# Fitting a minibinder to DgcQ

The starting design was a 63-residue minibinder that laid a helix across a largely hydrophobic face of its target, the probable diguanylate cyclase DgcQ from Pseudomonadota. A binder loop ran along a target strand, and two binder strands flanked the site. All structures and binding effects described here were computed, and none was measured.

Target sequence: MLIIDIDHFKSINDTWGHDVGDEAIIALTRQLQITLRGSDIIGRFGGDEFAVIMCGTPADSAITAMSRVHERLNTLRLPGAPQVMLRISVGVAPLTPQIGHYREWLKSADMALYKAKNAGRNRTEVAA

Starting binder: MIRLRRRYFEDGQTELIFEDDNGNPESVYYGDSDLDELTGVPKKGYIEKILEKYIELVKRSRQ

Computed backbone of the complex, before any changes:
């Protein structure tokens, strides 16, 4: 699974208002739906946080899919705020035998997301 | 490997069908109340149910 967070989302809301923040959420959702396969599951955890489940997908393929999302975001413009650079940080957590409960899986993905943020944001990291 | 199929119903429900290599399907259903109003994708609580089901199915397929 993957956890996705919009980089500097609070700053988008503070500078451009909540309507532009909502535009960013809708735009990210659409880019995920266009880029990912019909077999992939996209969900919203709330605020600016998303989850993706890629069944039967190795971590390298998930990274490749997310590199396409990162690339599409590079040229994306929000109609309400064309100056906004919509970027995301992504944590990838493959299912391992050590993961016995969904909270452990979420924690693994969240730790990888934290690593992506600390490495400069606008990137995908995989759990150790 | 776990594979996913979808089945859509006219009442707005979606069935997610998870299948292992032995053809043992498990299903999770969601309707409009499980969807985020802004984006139309499943909410957190439903994603958590899917993750739980996926873990259970992977464990069974290894046994």
């Amino acid at each position: 699974m993957l956890i996705i967070d919009i980089d500097h989302f609070k700053s988008i809301n503070d500078t451009w208002g909540h309507d532009v923040g909502d535009e960013a959420i809708i735009a990210l959702t659409r880019q995920l739906q266009i880029t990912l396969r019909g077999s992939d599951i996209i969900g919203r955890f709330g605020g600016d946080e998303f989850a993706v489940i890629m069944c039967g997908t190795p971590a390298d393929s998930a990274i490749t899919a997310m590199s396409r999302v990162h690339e599409r975001l590079n040229t994306l413009r929000l109609p309400g705020a064309p100056q906004v650079m919509l970027r995301i940080s992504v944590g990838v957590a493959p299912l391992t035998p050590q993961i016995g409960h969904y909270r452990e899986w979420l924690k693994s993905a969240d730790m990888a997301l934290y690593k992506a943020k600390n490495a400069g944001r606008n990137r995908t990291e995989v759990a150790a | 490997m776990i594979r996913l199929r979808r089945r859509y119903f006219e009442d707005g429900q979606t069935e997610l069908i998870f299948e292992d290599d032995n053809g043992n399907p498990e299903s999770v259903y969601y309707g409009d109340s499980d969807l985020d109003e802004l984006t139309g994708v499943p909410k957190k609580g439903y994603i958590e149910k899917i993750l739980e089901k996926y873990i259970e199915l992977v464990k069974r397929s290894r046994q």

Binder Pro42 and Lys44 made backbone hydrogen bonds with target Arg44, while the helix stretched from target Phe45 past Trp105 to Leu95. Each round made replacements in the binder's parent sequence, the best design up to that point. They came in pairs, so individual contributions can only be inferred.

## The loop and the first strand

Round 1 changed Ile2 to Tyr and Asp36 to Thr. Ile2 had grazed target Cys55 and Gly56, and Asp36 had formed a salt bridge with target Arg44. With the parent sequence as the baseline, the pair sharply lowered predicted affinity. Tyr2 remained peripheral, and Thr36 touched the arginine without pairing with its charge, making the lost salt bridge a plausible cause.

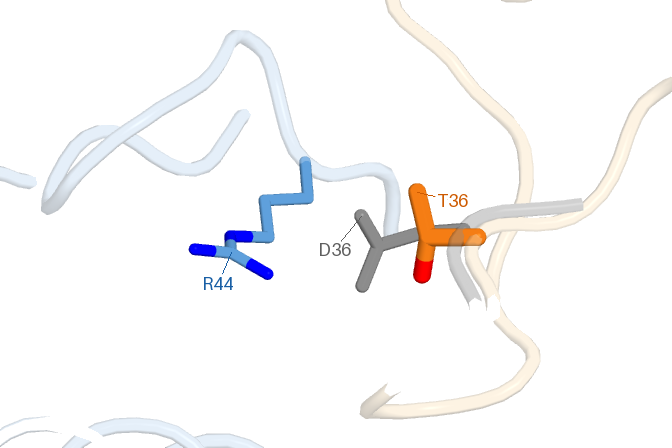
Asp36 to Thr beside target Arg44, with the old side chain gray, the new one orange and the target blue. The close-ups each come from a single predicted structure, whose polar contacts are dashed; the text counts only contacts that most of the models share.

Round 2 changed Arg6 to Thr and Asp36 to Trp. Arg6 had hydrogen bonded to the backbone of target Gly38 and Asp40, while Asp36 supplied the salt bridge. The predicted effect on binding was detrimental. Thr6 made no steady contact. Trp36 lay against target Arg44 and Gly46 and bonded to the arginine's backbone, apparently too little to repay the lost polar interactions.

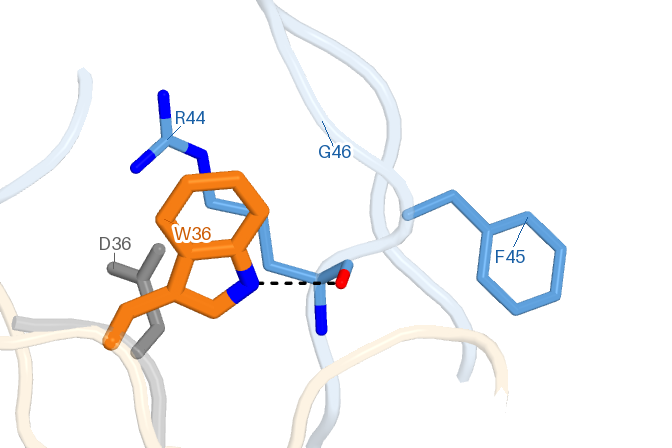
Asp36 to Trp near target Arg44, Phe45 and Gly46.

## The helix and its neighbors

Round 3 changed Arg6 to Pro and Ile55 to Asp. Arg6 had held the target's backbone, and Ile55 had rested on target Leu95, His101, Tyr102 and Trp105. The pair made for a much worse predicted binder. Pro6 only brushed the target, and Asp55 retained just the histidine contact. Proline cannot donate hydrogen bonds, and a carboxylate probably suited this oily patch poorly.

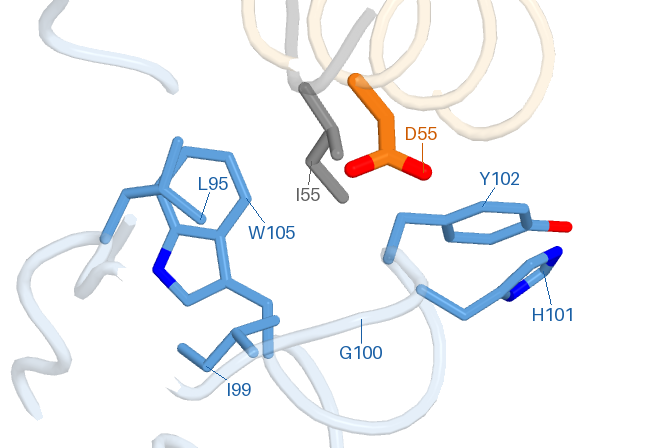
Ile55 to Asp among target Leu95, His101, Tyr102 and Trp105.

Round 4 changed Pro42 to Ile and Ile47 to Asn. Pro42 had paired with target Arg44, and Ile47 had covered target Gly43, Phe45 and Ile53. When these went into the binder, computed affinity fell. Binder Ile42 added a backbone bond to target Ile42, but Asn47 touched only the phenylalanine, suggesting that lost hydrophobic coverage outweighed the gain.

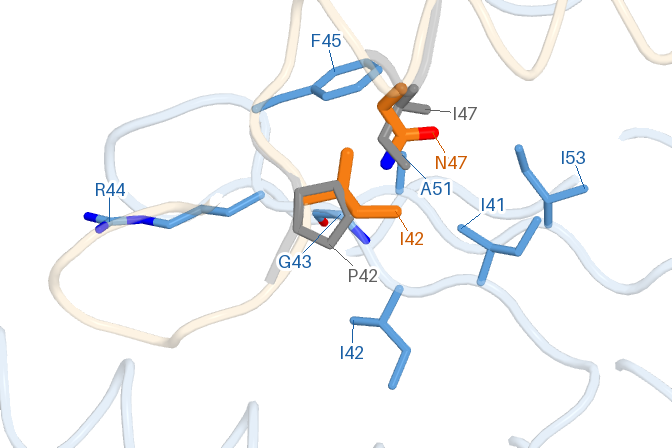
Ile47 to Asn and Pro42 to Ile near target Ile41 through Phae45 and Ile53.

Round 5 changed Leu38 to Lys and Tyr54 to Phe. Leu38 had touched target Asp22, Ile25 and Ile26. Tyr54 had contacted target Cys55, Leu95 and Trp105 and bonded to the backbone of target Gly56. Relative to the parent sequence, the modelled association weakened. Lys38 traded the isoleucine contacts for a salt bridge to the aspartate, while Phe54 kept its packing but had no hydroxyl for the hydrogen bond. Either loss could have mattered.

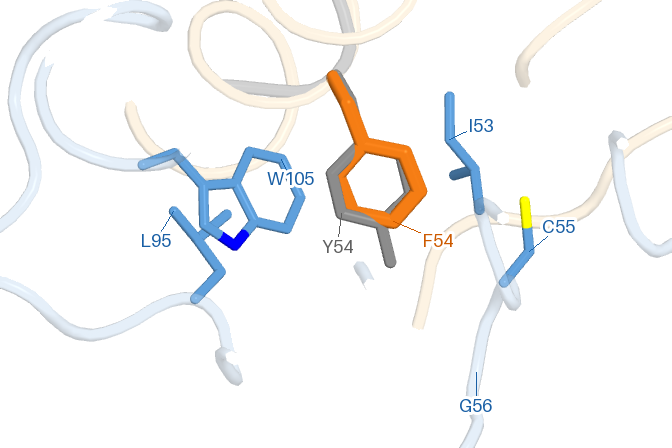
Tyr54 to Phe beside target Cys55, Gly56, Leu95 and Trp105.

Round 6 changed Phe18 to His and Lys44 to Gly. Phe18 had leaned on target Ile41 and Cys55, and Lys44 on target Phe45. Given these replacements, the binder was expected to bind far worse. His18 made no steady contact, and Gly44 kept only its backbone bond. Binder Ile47 also let go of target Phe45, so reduced packing was a likely cause.

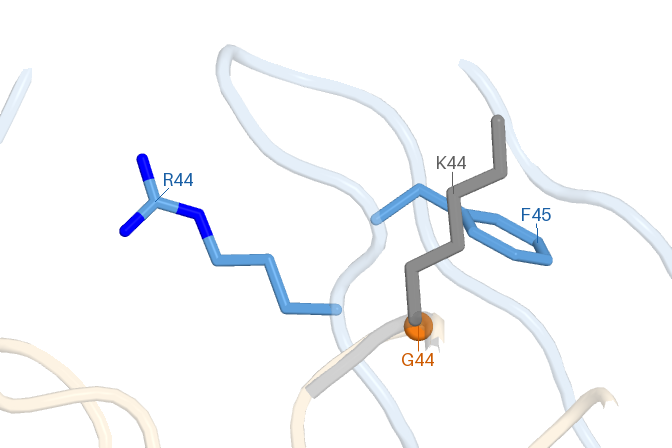
Lys44 to Gly beside target Arg44 and Phe45.

Round 7 changed Arg6 to Lys and Ile55 to Ala, revisiting the backbone-binding arginine and the isoleucine near target Trp105. Predicted affinity stayed near baseline, and the parent sequence was retained. Lys6 preserved the backbone bonds, while Ala55 touched only target Leu95. Broad packing at binder position 55 therefore seemed dispensable.

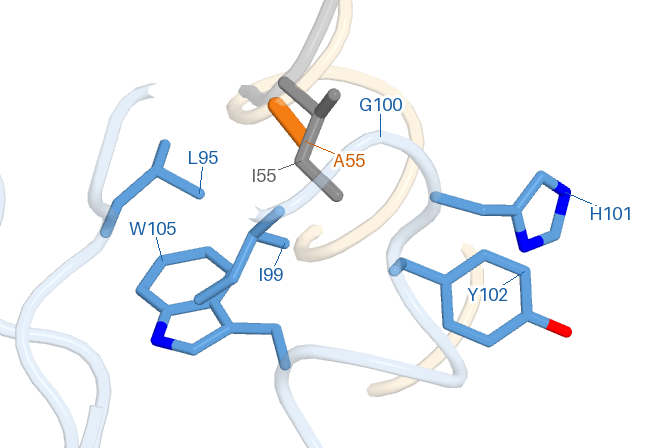
Ile55 to Ala among target Leu95, His101, Tyr102 and Trp105.

Round 8 changed Pro42 to Phe and Leu51 to Ile. Pro42 had offered only backbone pairing, while Leu51 had met target Met1, Ile53, Trp105 and Leu106. The computed effect on binding was favorable, and both replacements entered the parent sequence. Phe42 covered target Ile41 and added a backbone bond to target Ile42. Ile51 exchanged target Leu106 for Tyr102, and binder Ile47 gained contacts too. A closer hydrophobic fit may explain the improvement.

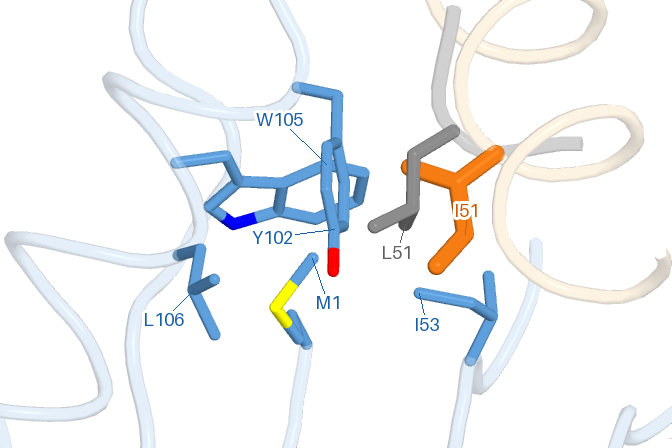
Leu51 to Ile among target Met1, Ile53, Tyr102, Trp105 and Leu106.

## The edges of the interface

Round 9 changed Ile55 to Trp and Lys59 to Gln. Ile55 had occupied the patch around target Leu95, and Lys59 had bonded to the backbone of target Gly100. The pair made for an essentially unchanged predicted binder and was not kept. Trp55 packed more widely and bonded to the backbone of target Ile99, but Gln59 only skimmed the surface. Gains and losses may have cancelled.

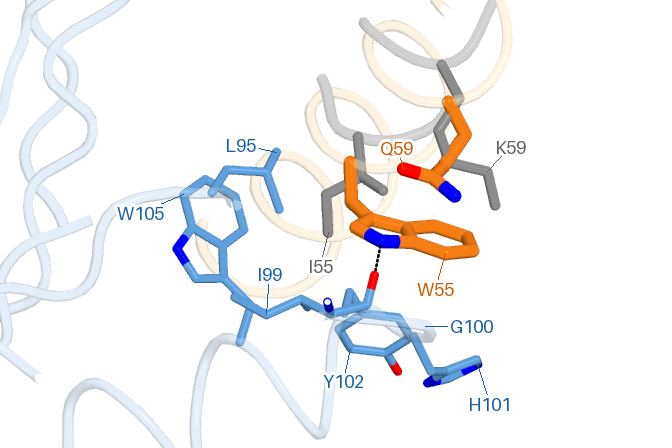
Ile55 to Trp and Lys59 to Gln near target Leu95, Ile99, Gly100 and Trp105.

Round 10 changed Leu4 to Phe and Leu38 to Tyr. Leu4 had touched target Ser39, Ile41 and Cys55, and Leu38 had sat against target Asp22, Ile25 and Ile26. With these in the binder, predicted affinity fell. Phe4 kept the same partners, whereas Tyr38 made only glancing contact, suggesting that its ring fitted the leucine's site poorly.

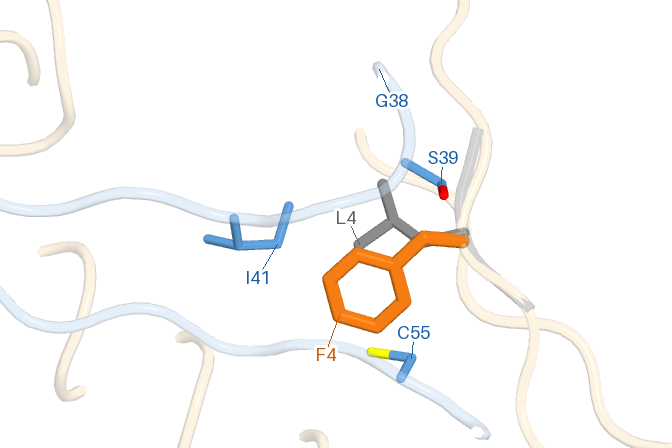
Leu4 to Phe beside target Ser39, Ile41 and Cys55.

Round 11 changed Ile55 to His and Arg62 to Trp. Ile55 still lay on target Leu95, His101, Tyr102 and Trp105, while Arg62 scarcely reached target Leu95, Thr96 and Pro97. Relative to the parent sequence, the modelled association strengthened, and both replacements were carried forward. His55 kept the isoleucine's partners and bonded to the backbone of target Ile99. Trp62 settled onto the loop that arginine had only grazed. Its broad ring, the new bond, or both could have helped.

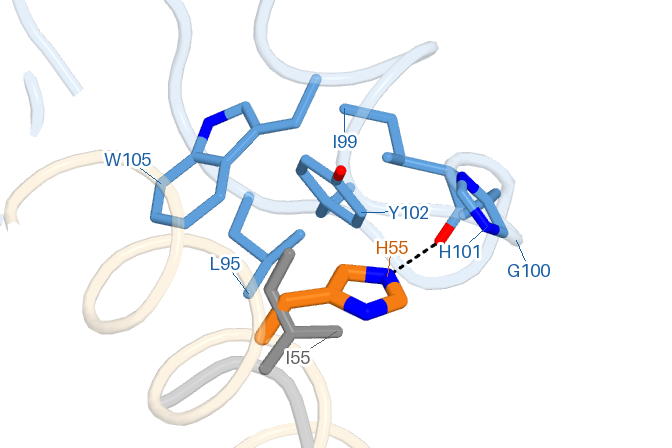
Ile55 to His among target Leu95, Ile99, His101, Tyr102 and Trp105.

## Around the target's strands

Round 12 changed Phe42 to Trp and Tyr54 to Leu. Phe42 had covered target Ile41, and Tyr54 now touched target Ile53, Cys55 and Trp105 while bonding to target Gly56. Given this pair, the binder was expected to bind far worse. Trp42 kept only its backbone pairing, and Leu54 lost both the hydrogen bond and target Ile53. Each probably fitted less well than the ring it replaced.

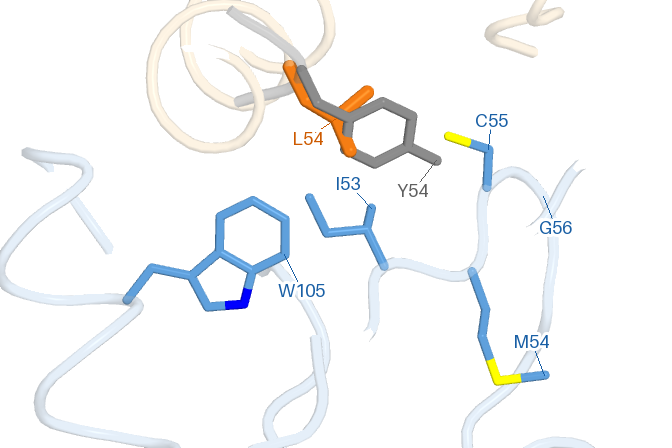
Tyr54 to Leu beside target Ile53, Cys55, Gly56 and Trp105.

Round 13 changed Leu4 to Gln and Tyr54 to Met. Both old residues had touched target Cys55, with Leu4 also reaching target Ser39 and Ile41. Against the parent sequence, the pair lowered computed affinity. Gln4 retained only the serine contact, Met54 lost the bond to target Gly56, and binder Arg6 lost its backbone bonds. Weaker packing and hydrogen bonding may both have contributed.

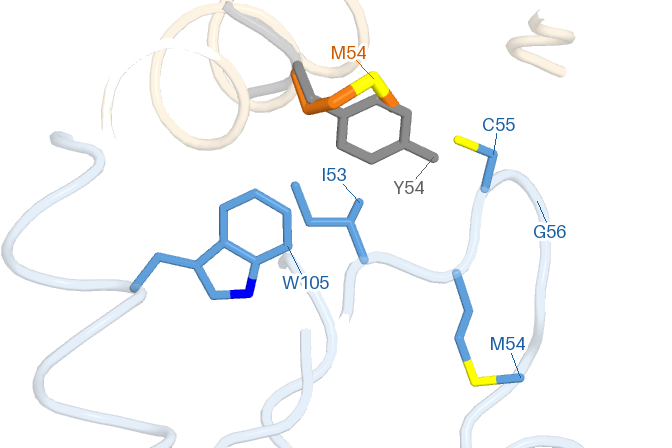
Tyr54 to Met beside target Ile53, Cys55, Gly56 and Trp105.

Round 14 changed Ile47 to Phe and Lys59 to Gln. Ile47 had touched target Gly43 and Phe45, and Lys59 now bonded to the backbone of target Pro97 and Ile99. The predicted effect was roughly neutral, so the parent sequence stood. Phe47 additionally reached target Ile41, Ile42, Ala51 and Val52, and Gln59 bonded to target Thr96 and Ile99. Contacts lost by binder Arg6, Phe18 and Ile51 may have offset these gains.

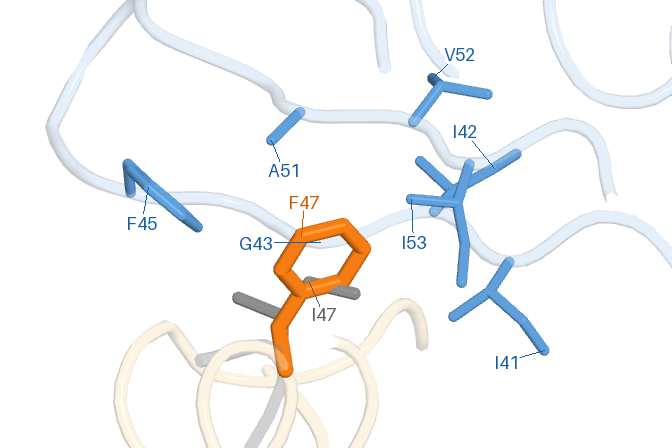
Ile47 to Phe over target Ile41, Ile42, Gly43, Phe45, Ala51 and Val52.

Round 15 changed Lys44 to Glu and Ile47 to Tyr. Both old residues had rested on target Phe45, with Lys44 also pairing with target Arg44. Together the replacements made for a far worse predicted binder. The variant could not be placed reliably on the target, so contacts offer no explanation.

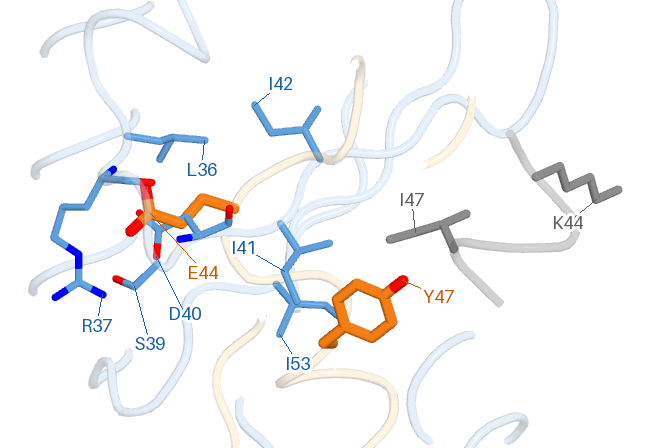
Ile47 to Tyr and Lys44 to Glu, laid onto the parent sequence's pose, with target Leu36, Arg37, Ile41, Ile42 and Ile53.

Round 16 changed Phe42 to Glu and Lys44 to Val. The old side chains had touched target Ile41 and Phe45, respectively. When these replacements went in, computed affinity fell steeply. Backbone pairing survived and Val44 still met the phenylalanine, but Glu42 lost the isoleucine contact. Putting a charge where a ring had covered hydrophobic surface was a plausible cost, as was valine's low helix propensity.

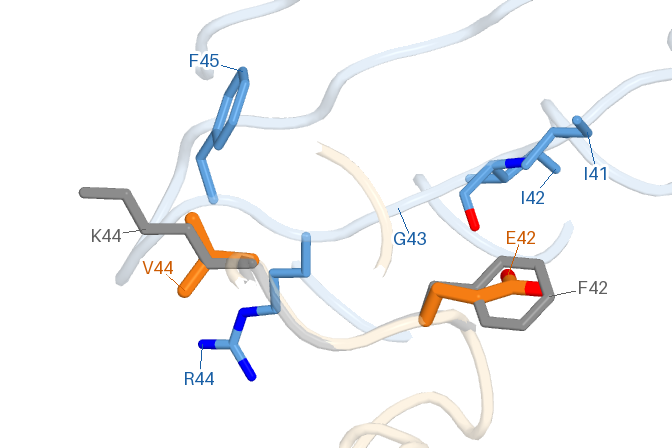
Phe42 to Glu and Lys44 to Val along target Ile41 through Phe45.

Round 17 changed Val41 to Trp and Tyr54 to Trp. Val41 had sat on target Ile42 and Gly43, and Tyr54 had combined ring packing with its bond to target Gly56. Given both tryptophans, the binder was expected to bind much worse. Trp41 reached target Thr29, Leu32, Ile42 and Phe50, while Trp54 kept its packing but lost the bond. That loss or the added bulk may have been responsible.

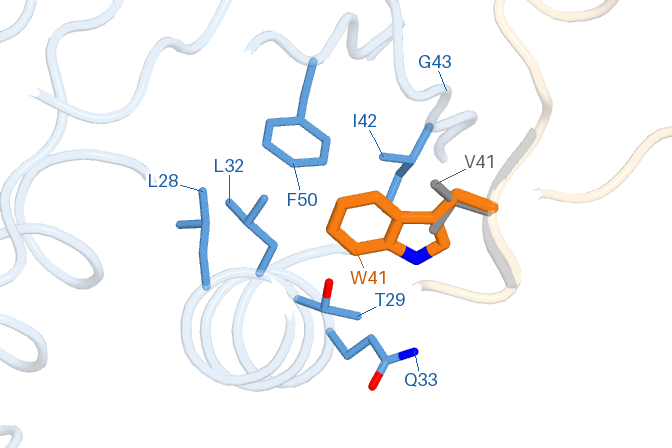
Val41 to Trp among target Thr29, Leu32, Ile42 and Phe50.

## The whole interface

The best design came from round 11 and carried Pro42 to Phe, Leu51 to Ile, Ile55 to His and Arg62 to Trp. It was predicted to bind far better than the starting design, with a confidently modelled interface.

Final binder: MIRLRRRYFEDGQTELIFEDDNGNPESVYYGDSDLDELTGVFKKGYIEKIIEKYHELVKRSWQ

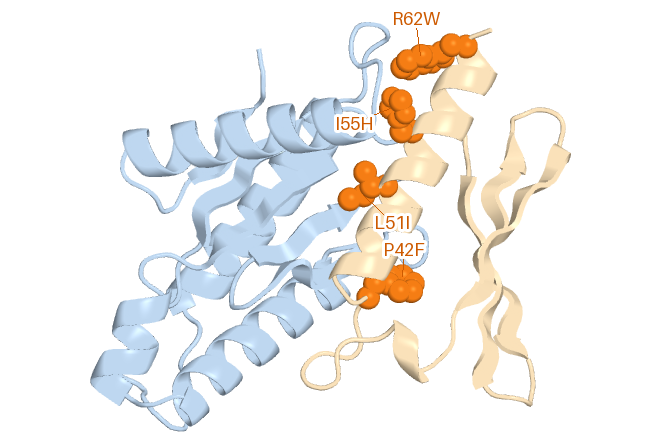
The final complex, with the target pale blue, the binder pale orange and side chains that differ from the start as orange spheres.

On DgcQ, the predictions favor a binder that pairs its backbone with target Ile42 and Arg44 through positions 42 and 44, then covers the adjoining hydrophobic face. In the binder, that meant phenylalanine at 42 and nonpolar side chains at 4, 18, 38, 41, 47 and 51. Histidine at 55 with tryptophan at 62 was favored against the target loop around Leu95, although position 55 also tolerated alanine or tryptophan.

The favored polar groups on the binder were aspartate at 36 for the salt bridge, arginine or lysine at 6 to reach the target's backbone, and tyrosine at 54 to bond to target Gly56. Every pair that replaced this tyrosine lost the bond and lowered predicted affinity.

With the caution that no replacement was tested alone, the predictions argue against polar or charged residues at the binder's nonpolar positions, acids at 42, 44 or 55, and large rings at 38 or 41. They also give no reason to add bulk simply to touch more of the target.